How does a binder grip a mostly helical surface where greasy methionine and isoleucine side chains lie among charged and polar ones? It has to cover the nonpolar carbon while giving the nearby acids, amides and lysine suitable partners. Here the surface belongs to the chaperone NapD from Gammaproteobacteria, and the binder is a nanobody.

Target sequence: MAICSLIVQANPQCLDTVKESLGAMKGVEVHAHNEQGKMVVSIDHPSRTYCSQAMSDMTQIQGVMSTSLVYEYQEDLEPGFASK

Starting nanobody: QVQLQESGGGLVAAGGSLRLSCAASGNLLSIPTVGWYRQAPGKERELVASISRSEATNYADSVKGRFTISRDNAKNTVYLAMASLKPEDTAVYYCAASRRPFFPFYPLREEDYDYWGQGTQVTVSS

This is the structural model for those sequences.
């Protein structure tokens, strides 16, 4: 289980289409944005590699200028820790 | 280099169902977009459905509500479940892969697909 929080910087004129494109991605949620196109986004997915692949795909959305990982939580399922 | 192999085509009566499979060589997660195209005799090849590795989907209007595209990453396979088949669905169905991700508002064009399978015939009798 992996949860990634990131900042997506989008062209302000593309906010609605970028938000819809992000929302079409499995496990991706847009939490907030400002008028300058700065968007707070999370990725919640079982696959640990999905976050990096999703961030890569996000950079190809028209109107997305950059993505920046802010926080990453990965459930580490080592014996004795993860079970509790 | 990706190789794609379609299967599951055949003859079916109108109103029937088929499920096509597209087996990919290598890791399906490394392929941003897979699509199904079809070409009926004397017609141009047209997009039927597409699915991204993030599981976003797109469908041609003529198949919405009847066809479902899905992927199984563990099996490296993309499926096209076809229901309520009509004679006009008769075509050769091609699986295709693109190195570009698919998103709403900016659909991929046929020329954006880099790899193509050999096709599987679907024939729907009246």
């Amino acid at each position: 289980m992996a949860i990634c929080s990131l900042i997506v910087q989008a062209n302000p004129q593309c906010l609605d289409t970028v938000k819809e494109s992000l929302g079409a991605m499995k496990g991706v949620e847009v939490h907030a944005h400002n008028e300058q196109g700065k968007m707070v986004v999370s990725i919640d997915h079982p696959s640990r590699t999905y976050c990096s692949q999703a961030m890569s795909d996000m950079t190809q959305i028209q109107g997305v200028m950059s993505t920046s990982l802010v926080y990453e939580y990965q459930e580490d399922l080592e014996p004795g820790f993860a079970s509790k | 280099q990706v190789q794609l192999q379609e299967s599951g085509g055949g003859l079916v009566a109108a109103g029937g169902s088929l499920r096509l499979s597209c087996a990919a060589s290598g890791n399906l997660l490394s392929i941003p977009t897979v699509g199904w195209y079809r070409q009926a005799p004397g017609k141009e090849r047209e997009l039927v459905a597409s699915i991204s590795r993030s599981e976003a989907t797109n469908y041609a209007d003529s198949v919405k509500g009847r066809f479902t595209i899905s992927r199984d990453n563990a099996k490296n396979t993309v499926y096209l479940a076809m229901a309520s088949l009509k004679p006009e669905d008769t075509a050769v169905y091609y699986c295709a892969a693109s190195r570009r991700p698919f998103f709403p508002f900016y659909p991929l064009r046929e020329e954006d697909y880099d790899y193509w399978g050999q096709g599987t015939q679907v024939t729907v009798s009246s």

All structures and binding effects described here are computed, not measured. Residues are numbered sequentially along each chain, without an antibody numbering scheme. Every swap is in the nanobody, and each mutant is compared with the template, the best design so far.

## Mutant 1: F103Y

What does adding a hydroxyl to this CDR3 ring do?

Result: F103Y is a predicted loss. F103 lies against target S21, M25, D57 and I61, whereas the mutant has no reliable placement. A hydroxyl may be hard to accommodate with the rest of the nanobody as it stands.

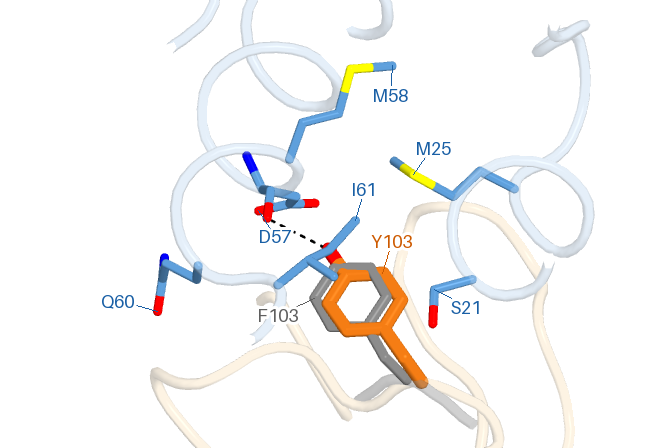
F103Y near target S21, M25, D57 and I61, with the old side chain gray, the new one orange and target residues blue. In every panel, a dashed line is a polar contact in that particular model; the description keeps to bonds found in a majority of the models.

## Mutant 2: F105H

Can a smaller, polar ring serve further along CDR3?

Result: F105H leaves predicted binding about the same. Histidine keeps phenylalanine's contacts with target T17 and E20 and adds a hydrogen bond to E20, which may only offset lost nonpolar surface. The template stays.

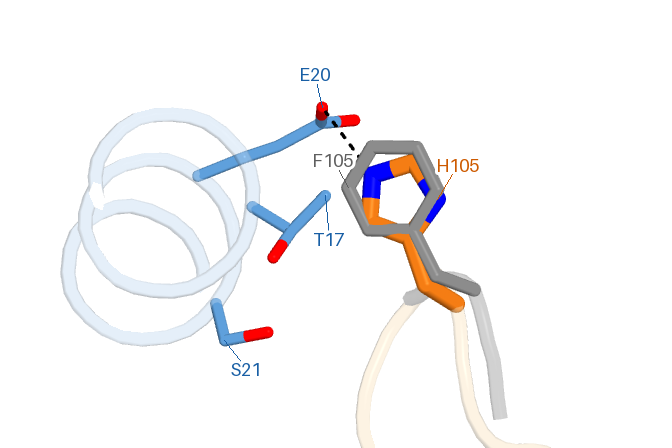
F105H with target T17, E20 and S21.

## Mutant 3: S54L

How does leucine compare with serine in CDR2?

Result: S54L is expected to hurt. S54 nestles against target M25 and Y50, and its backbone hydrogen-bonds to that of target K26. The mutant's position is uncertain, but leucine may be too bulky for so close an approach.

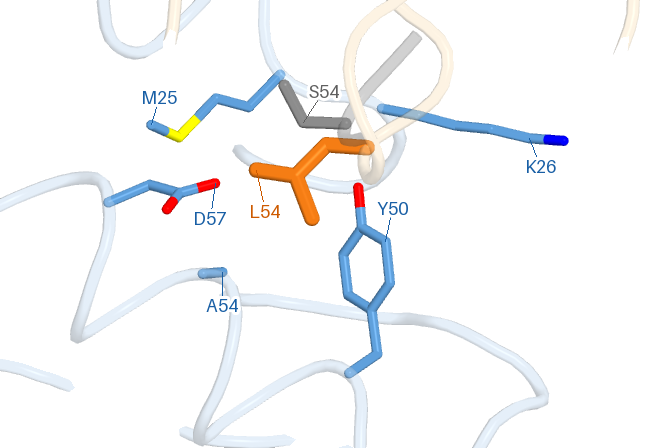
S54L with target M25, K26, Y50, A54 and D57.

## Mutant 4: Y106G

What happens when this CDR3 side chain is removed?

Result: For Y106G the predicted effect is negative. Y106 rests on target Q62, and the glycine mutant is not placed with confidence. Losing the ring and loosening the loop could both contribute.

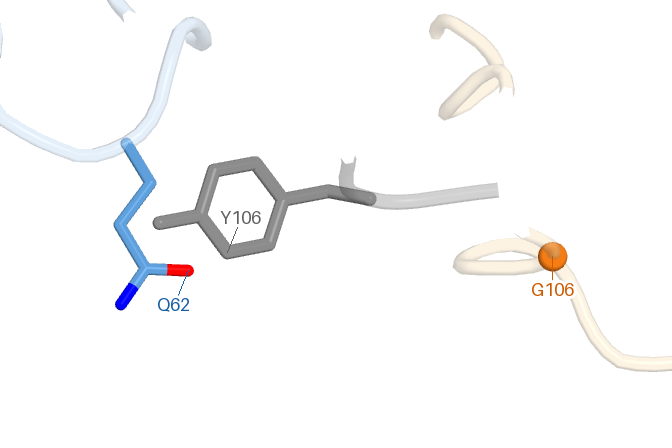
Y106G laid onto the earlier design's pose, with target Q62.

## Mutant 5: A56V, F103Y and F105H

How do the two ring swaps fare alongside a valine in CDR2?

Result: Together, A56V, F103Y and F105H give a predicted gain and become the template. V56 keeps alanine's contact with target A24 and also reaches M25. Y103 touches target S21, M25 and I61 as phenylalanine did, and now hydrogen-bonds to the D57 backbone. H105 again bonds to target E20. This mutant alone cannot divide the credit.

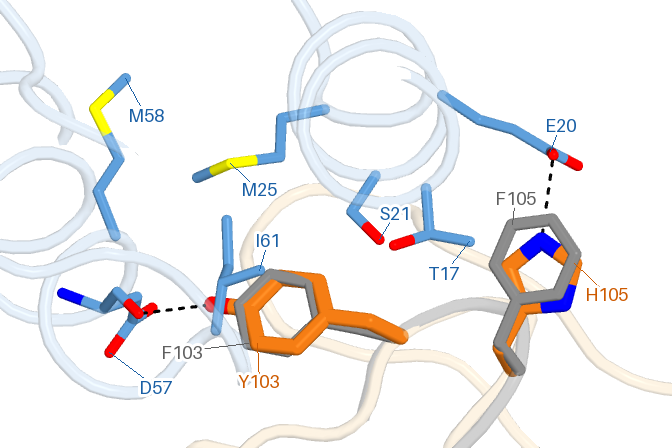
F103Y and F105H with target T17, E20, S21, M25, D57, M58 and I61.

## Mutant 6: V56A

What if only position 56 is reverted?

Result: V56A is a large predicted loss. V56 covers target A24 and M25, and with alanine the model finds no dependable pose. Valine therefore matters in this combination, perhaps because its extra methyl groups steady the region around M25, which Y103 also touches.

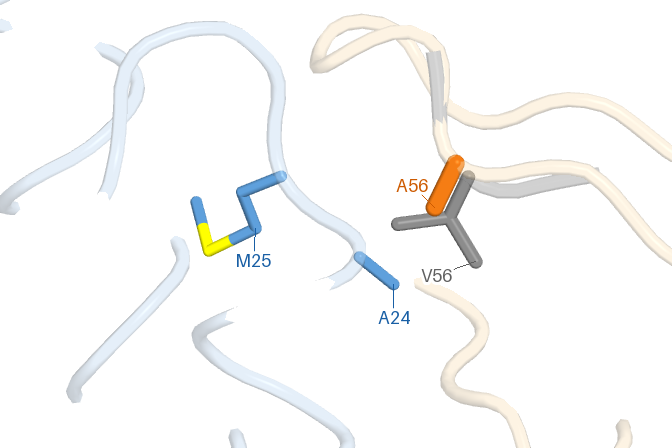
V56A with target A24 and M25.

## Mutant 7: P101I

What comes of exchanging a CDR3 proline for isoleucine?

Result: The P101I mutant is more likely to bind, by the model, and becomes the template. Both residues touch target D57 and Q60, so no new partner explains the gain. Isoleucine may cover them better or let the backbone settle differently.

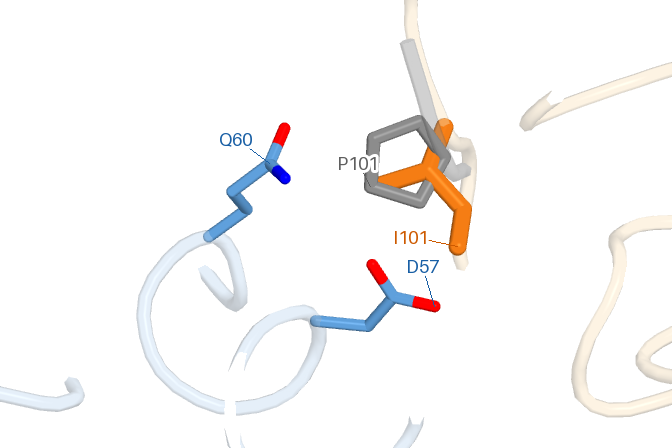
P101I with target D57 and Q60.

## Mutant 8: Y103I

Can a branched aliphatic side chain replace the tyrosine?

Result: Y103I is expected to hurt greatly. Isoleucine retains target S21 and I61 but loses M25 and the hydrogen bond to the D57 backbone. A new backbone hydrogen bond from binder I101 to target Q60 does not compensate.

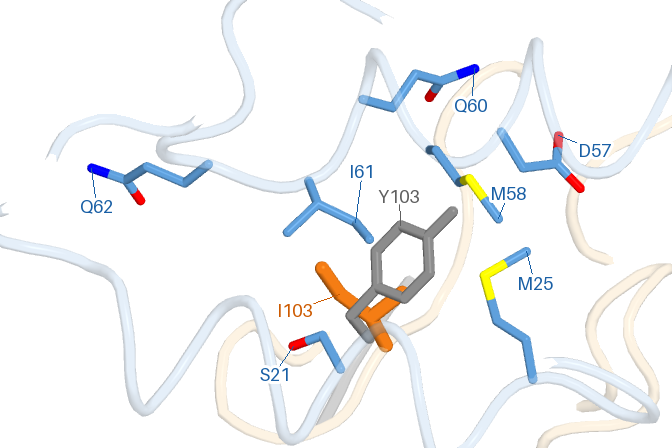
Y103I with target S21, M25, D57, M58, Q60, I61 and Q62.

## Mutant 9: L29R, S54D and E55D

What follows from an arginine in CDR1 and two aspartates in CDR2?

Result: The predicted effect of L29R, S54D and E55D is strongly negative. In the template, L29 touches target T49, S54 sits against target M25, K26 and Y50, and E55 forms a salt bridge with K26. The mutant has no trustworthy pose, and no single swap can yet be blamed.

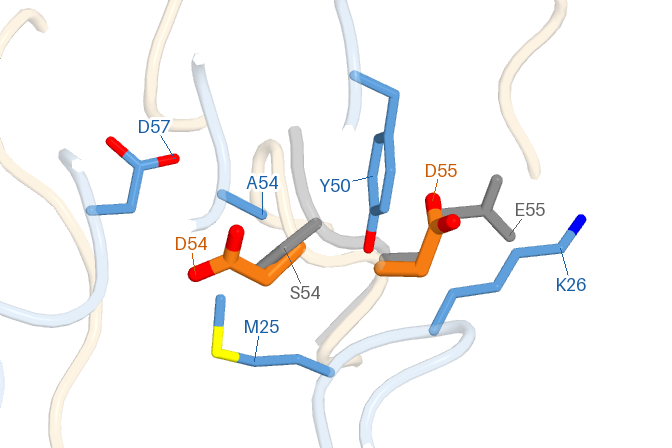
S54D and E55D laid onto the earlier design's pose, with target M25, K26, Y50, A54 and D57.

## Mutant 10: S54D

How does one of those aspartates do alone?

Result: S54D brings a large predicted loss, again without a credible pose. Serine's niche beside target M25 and Y50 probably suits neither a larger group nor a buried charge. This swap could account for the previous result, though it does not clear the other two.

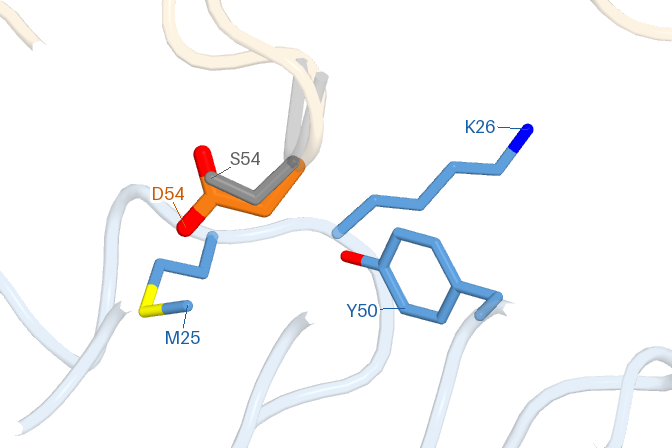
S54D laid onto the earlier design's pose, with target M25, K26 and Y50.

## Mutant 11: S54G

What about going smaller than serine?

Result: By the model, the S54G mutant is much less likely to bind. Glycine keeps the backbone bond to target K26 but loses the packing against M25 and Y50 and a backbone hydrogen bond to Y50. Binder V56 also loses M25, while binder L29 and R53 pick up Y50. With leucine and aspartate, this suggests a niche that serine fills closely.

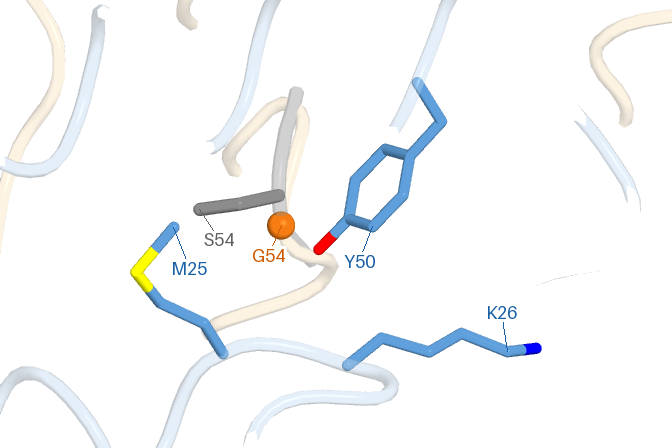
S54G with target M25, K26 and Y50.

## Mutant 12: Y103L

Does leucine behave differently from isoleucine here?

Result: Y103L, too, is a large predicted loss. Leucine keeps target M25 and I61 but gives up S21 and the bond to D57. Binder L29 leaves target T49, and new backbone hydrogen bonds to target S21, Q53 and Q60 do not rescue the mutant. Apparently it takes an aromatic ring to span S21, M25 and I61 at once.

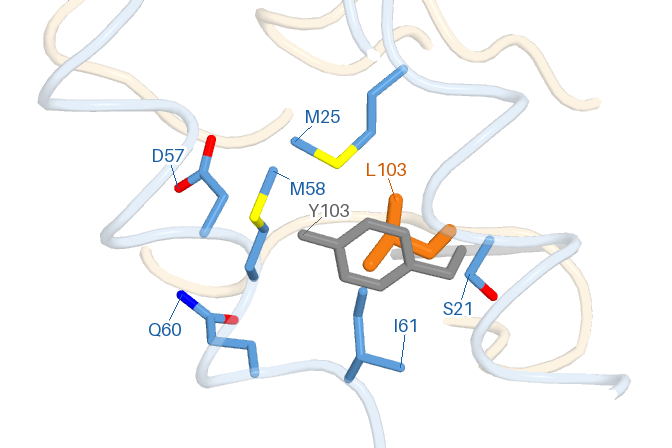
Y103L with target S21, M25, D57, M58, Q60 and I61.

## Mutant 13: E55A

What does trimming the CDR2 glutamate do?

Result: E55A is expected to hurt badly. E55 lies along target K26 and pairs with its charge. Alanine offers neither the length nor the charge, which may be why its binding mode is unresolved.

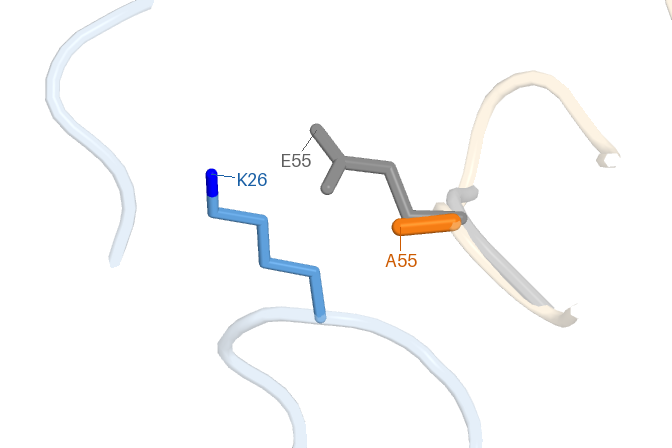
E55A with target K26.

## Mutant 14: R53N

Can a neutral amide stand in for the CDR2 arginine?

Result: R53N has a strongly negative predicted effect. Binder R53 touches target Q53 and forms a salt bridge with target D57. Asparagine is shorter and uncharged, and the model cannot seat this mutant reliably.

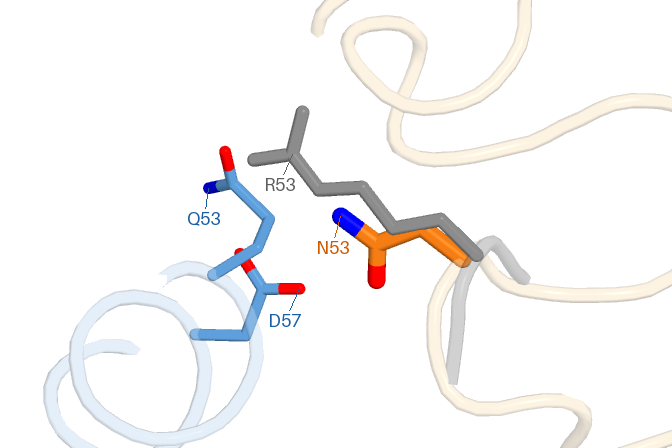
R53N laid onto the earlier design's pose, with target Q53 and D57.

## Mutant 15: R53S

And how does serine do at that position?

Result: A large loss is predicted for R53S, with placement again uncertain. Both replacements remove the reach and positive charge that suit target D57, their likely shared problem.

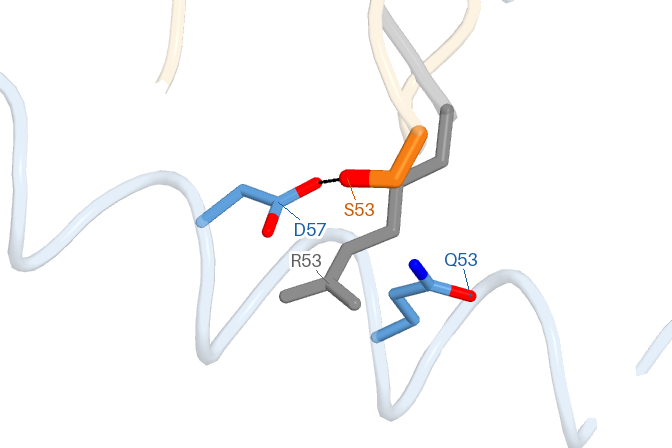
R53S with target Q53 and D57.

## Mutant 16: F102P

What happens when proline replaces this CDR3 phenylalanine?

Result: F102P is expected to help and becomes the template. Neither residue touches the target consistently, but target Q60 gains backbone hydrogen bonds from binder R99 and I101 and contact with Y103, while binder L29 loses target T49. Proline may act indirectly, by shaping the loop.

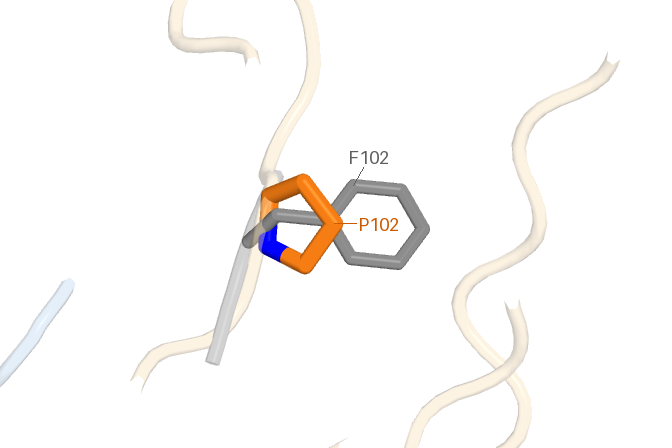
Close-up of F102P, with no target residue near enough to be drawn.

## What this target wants

The best design carries A56V, P101I, F102P, F103Y and F105H. Its modelled interface is confident, and its predicted gain over the start is large.

Final nanobody: QVQLQESGGGLVAAGGSLRLSCAASGNLLSIPTVGWYRQAPGKERELVASISRSEVTNYADSVKGRFTISRDNAKNTVYLAMASLKPEDTAVYYCAASRRIPYPHYPLREEDYDYWGQGTQVTVSS

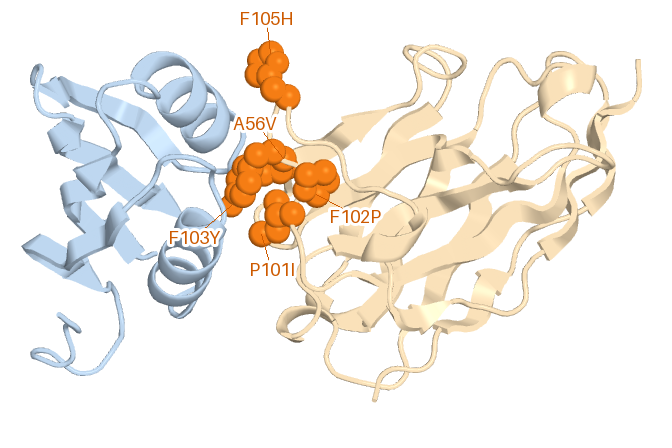
The final complex, with the target pale blue, the binder pale orange and side chains that differ from the start as orange spheres.

In CDR2, the predictions favor a long cation at 53 for target D57, serine at 54 against target M25 and Y50, and valine at 56 over target A24 and M25. They also favor glutamate at 55 beside target K26, although the final model shows contact there without the salt bridge.

In CDR3, they favor an aromatic ring at 103 spanning target S21, M25 and I61, with tyrosine bonding to the D57 backbone when accompanied by V56. Isoleucine at 101 and proline at 102 suit the approach to target Q60, and tyrosine at 106 covers target Q62. Position 105, by target E20, accepted either phenylalanine or histidine in the starting design.

The predictions argue against short neutral residues at 53 or 55, any of the tested replacements for S54, aliphatic side chains at 103, and glycine at 106. They also caution against judging a swap in only one background, since F103Y is a predicted loss alone yet belongs to the best design.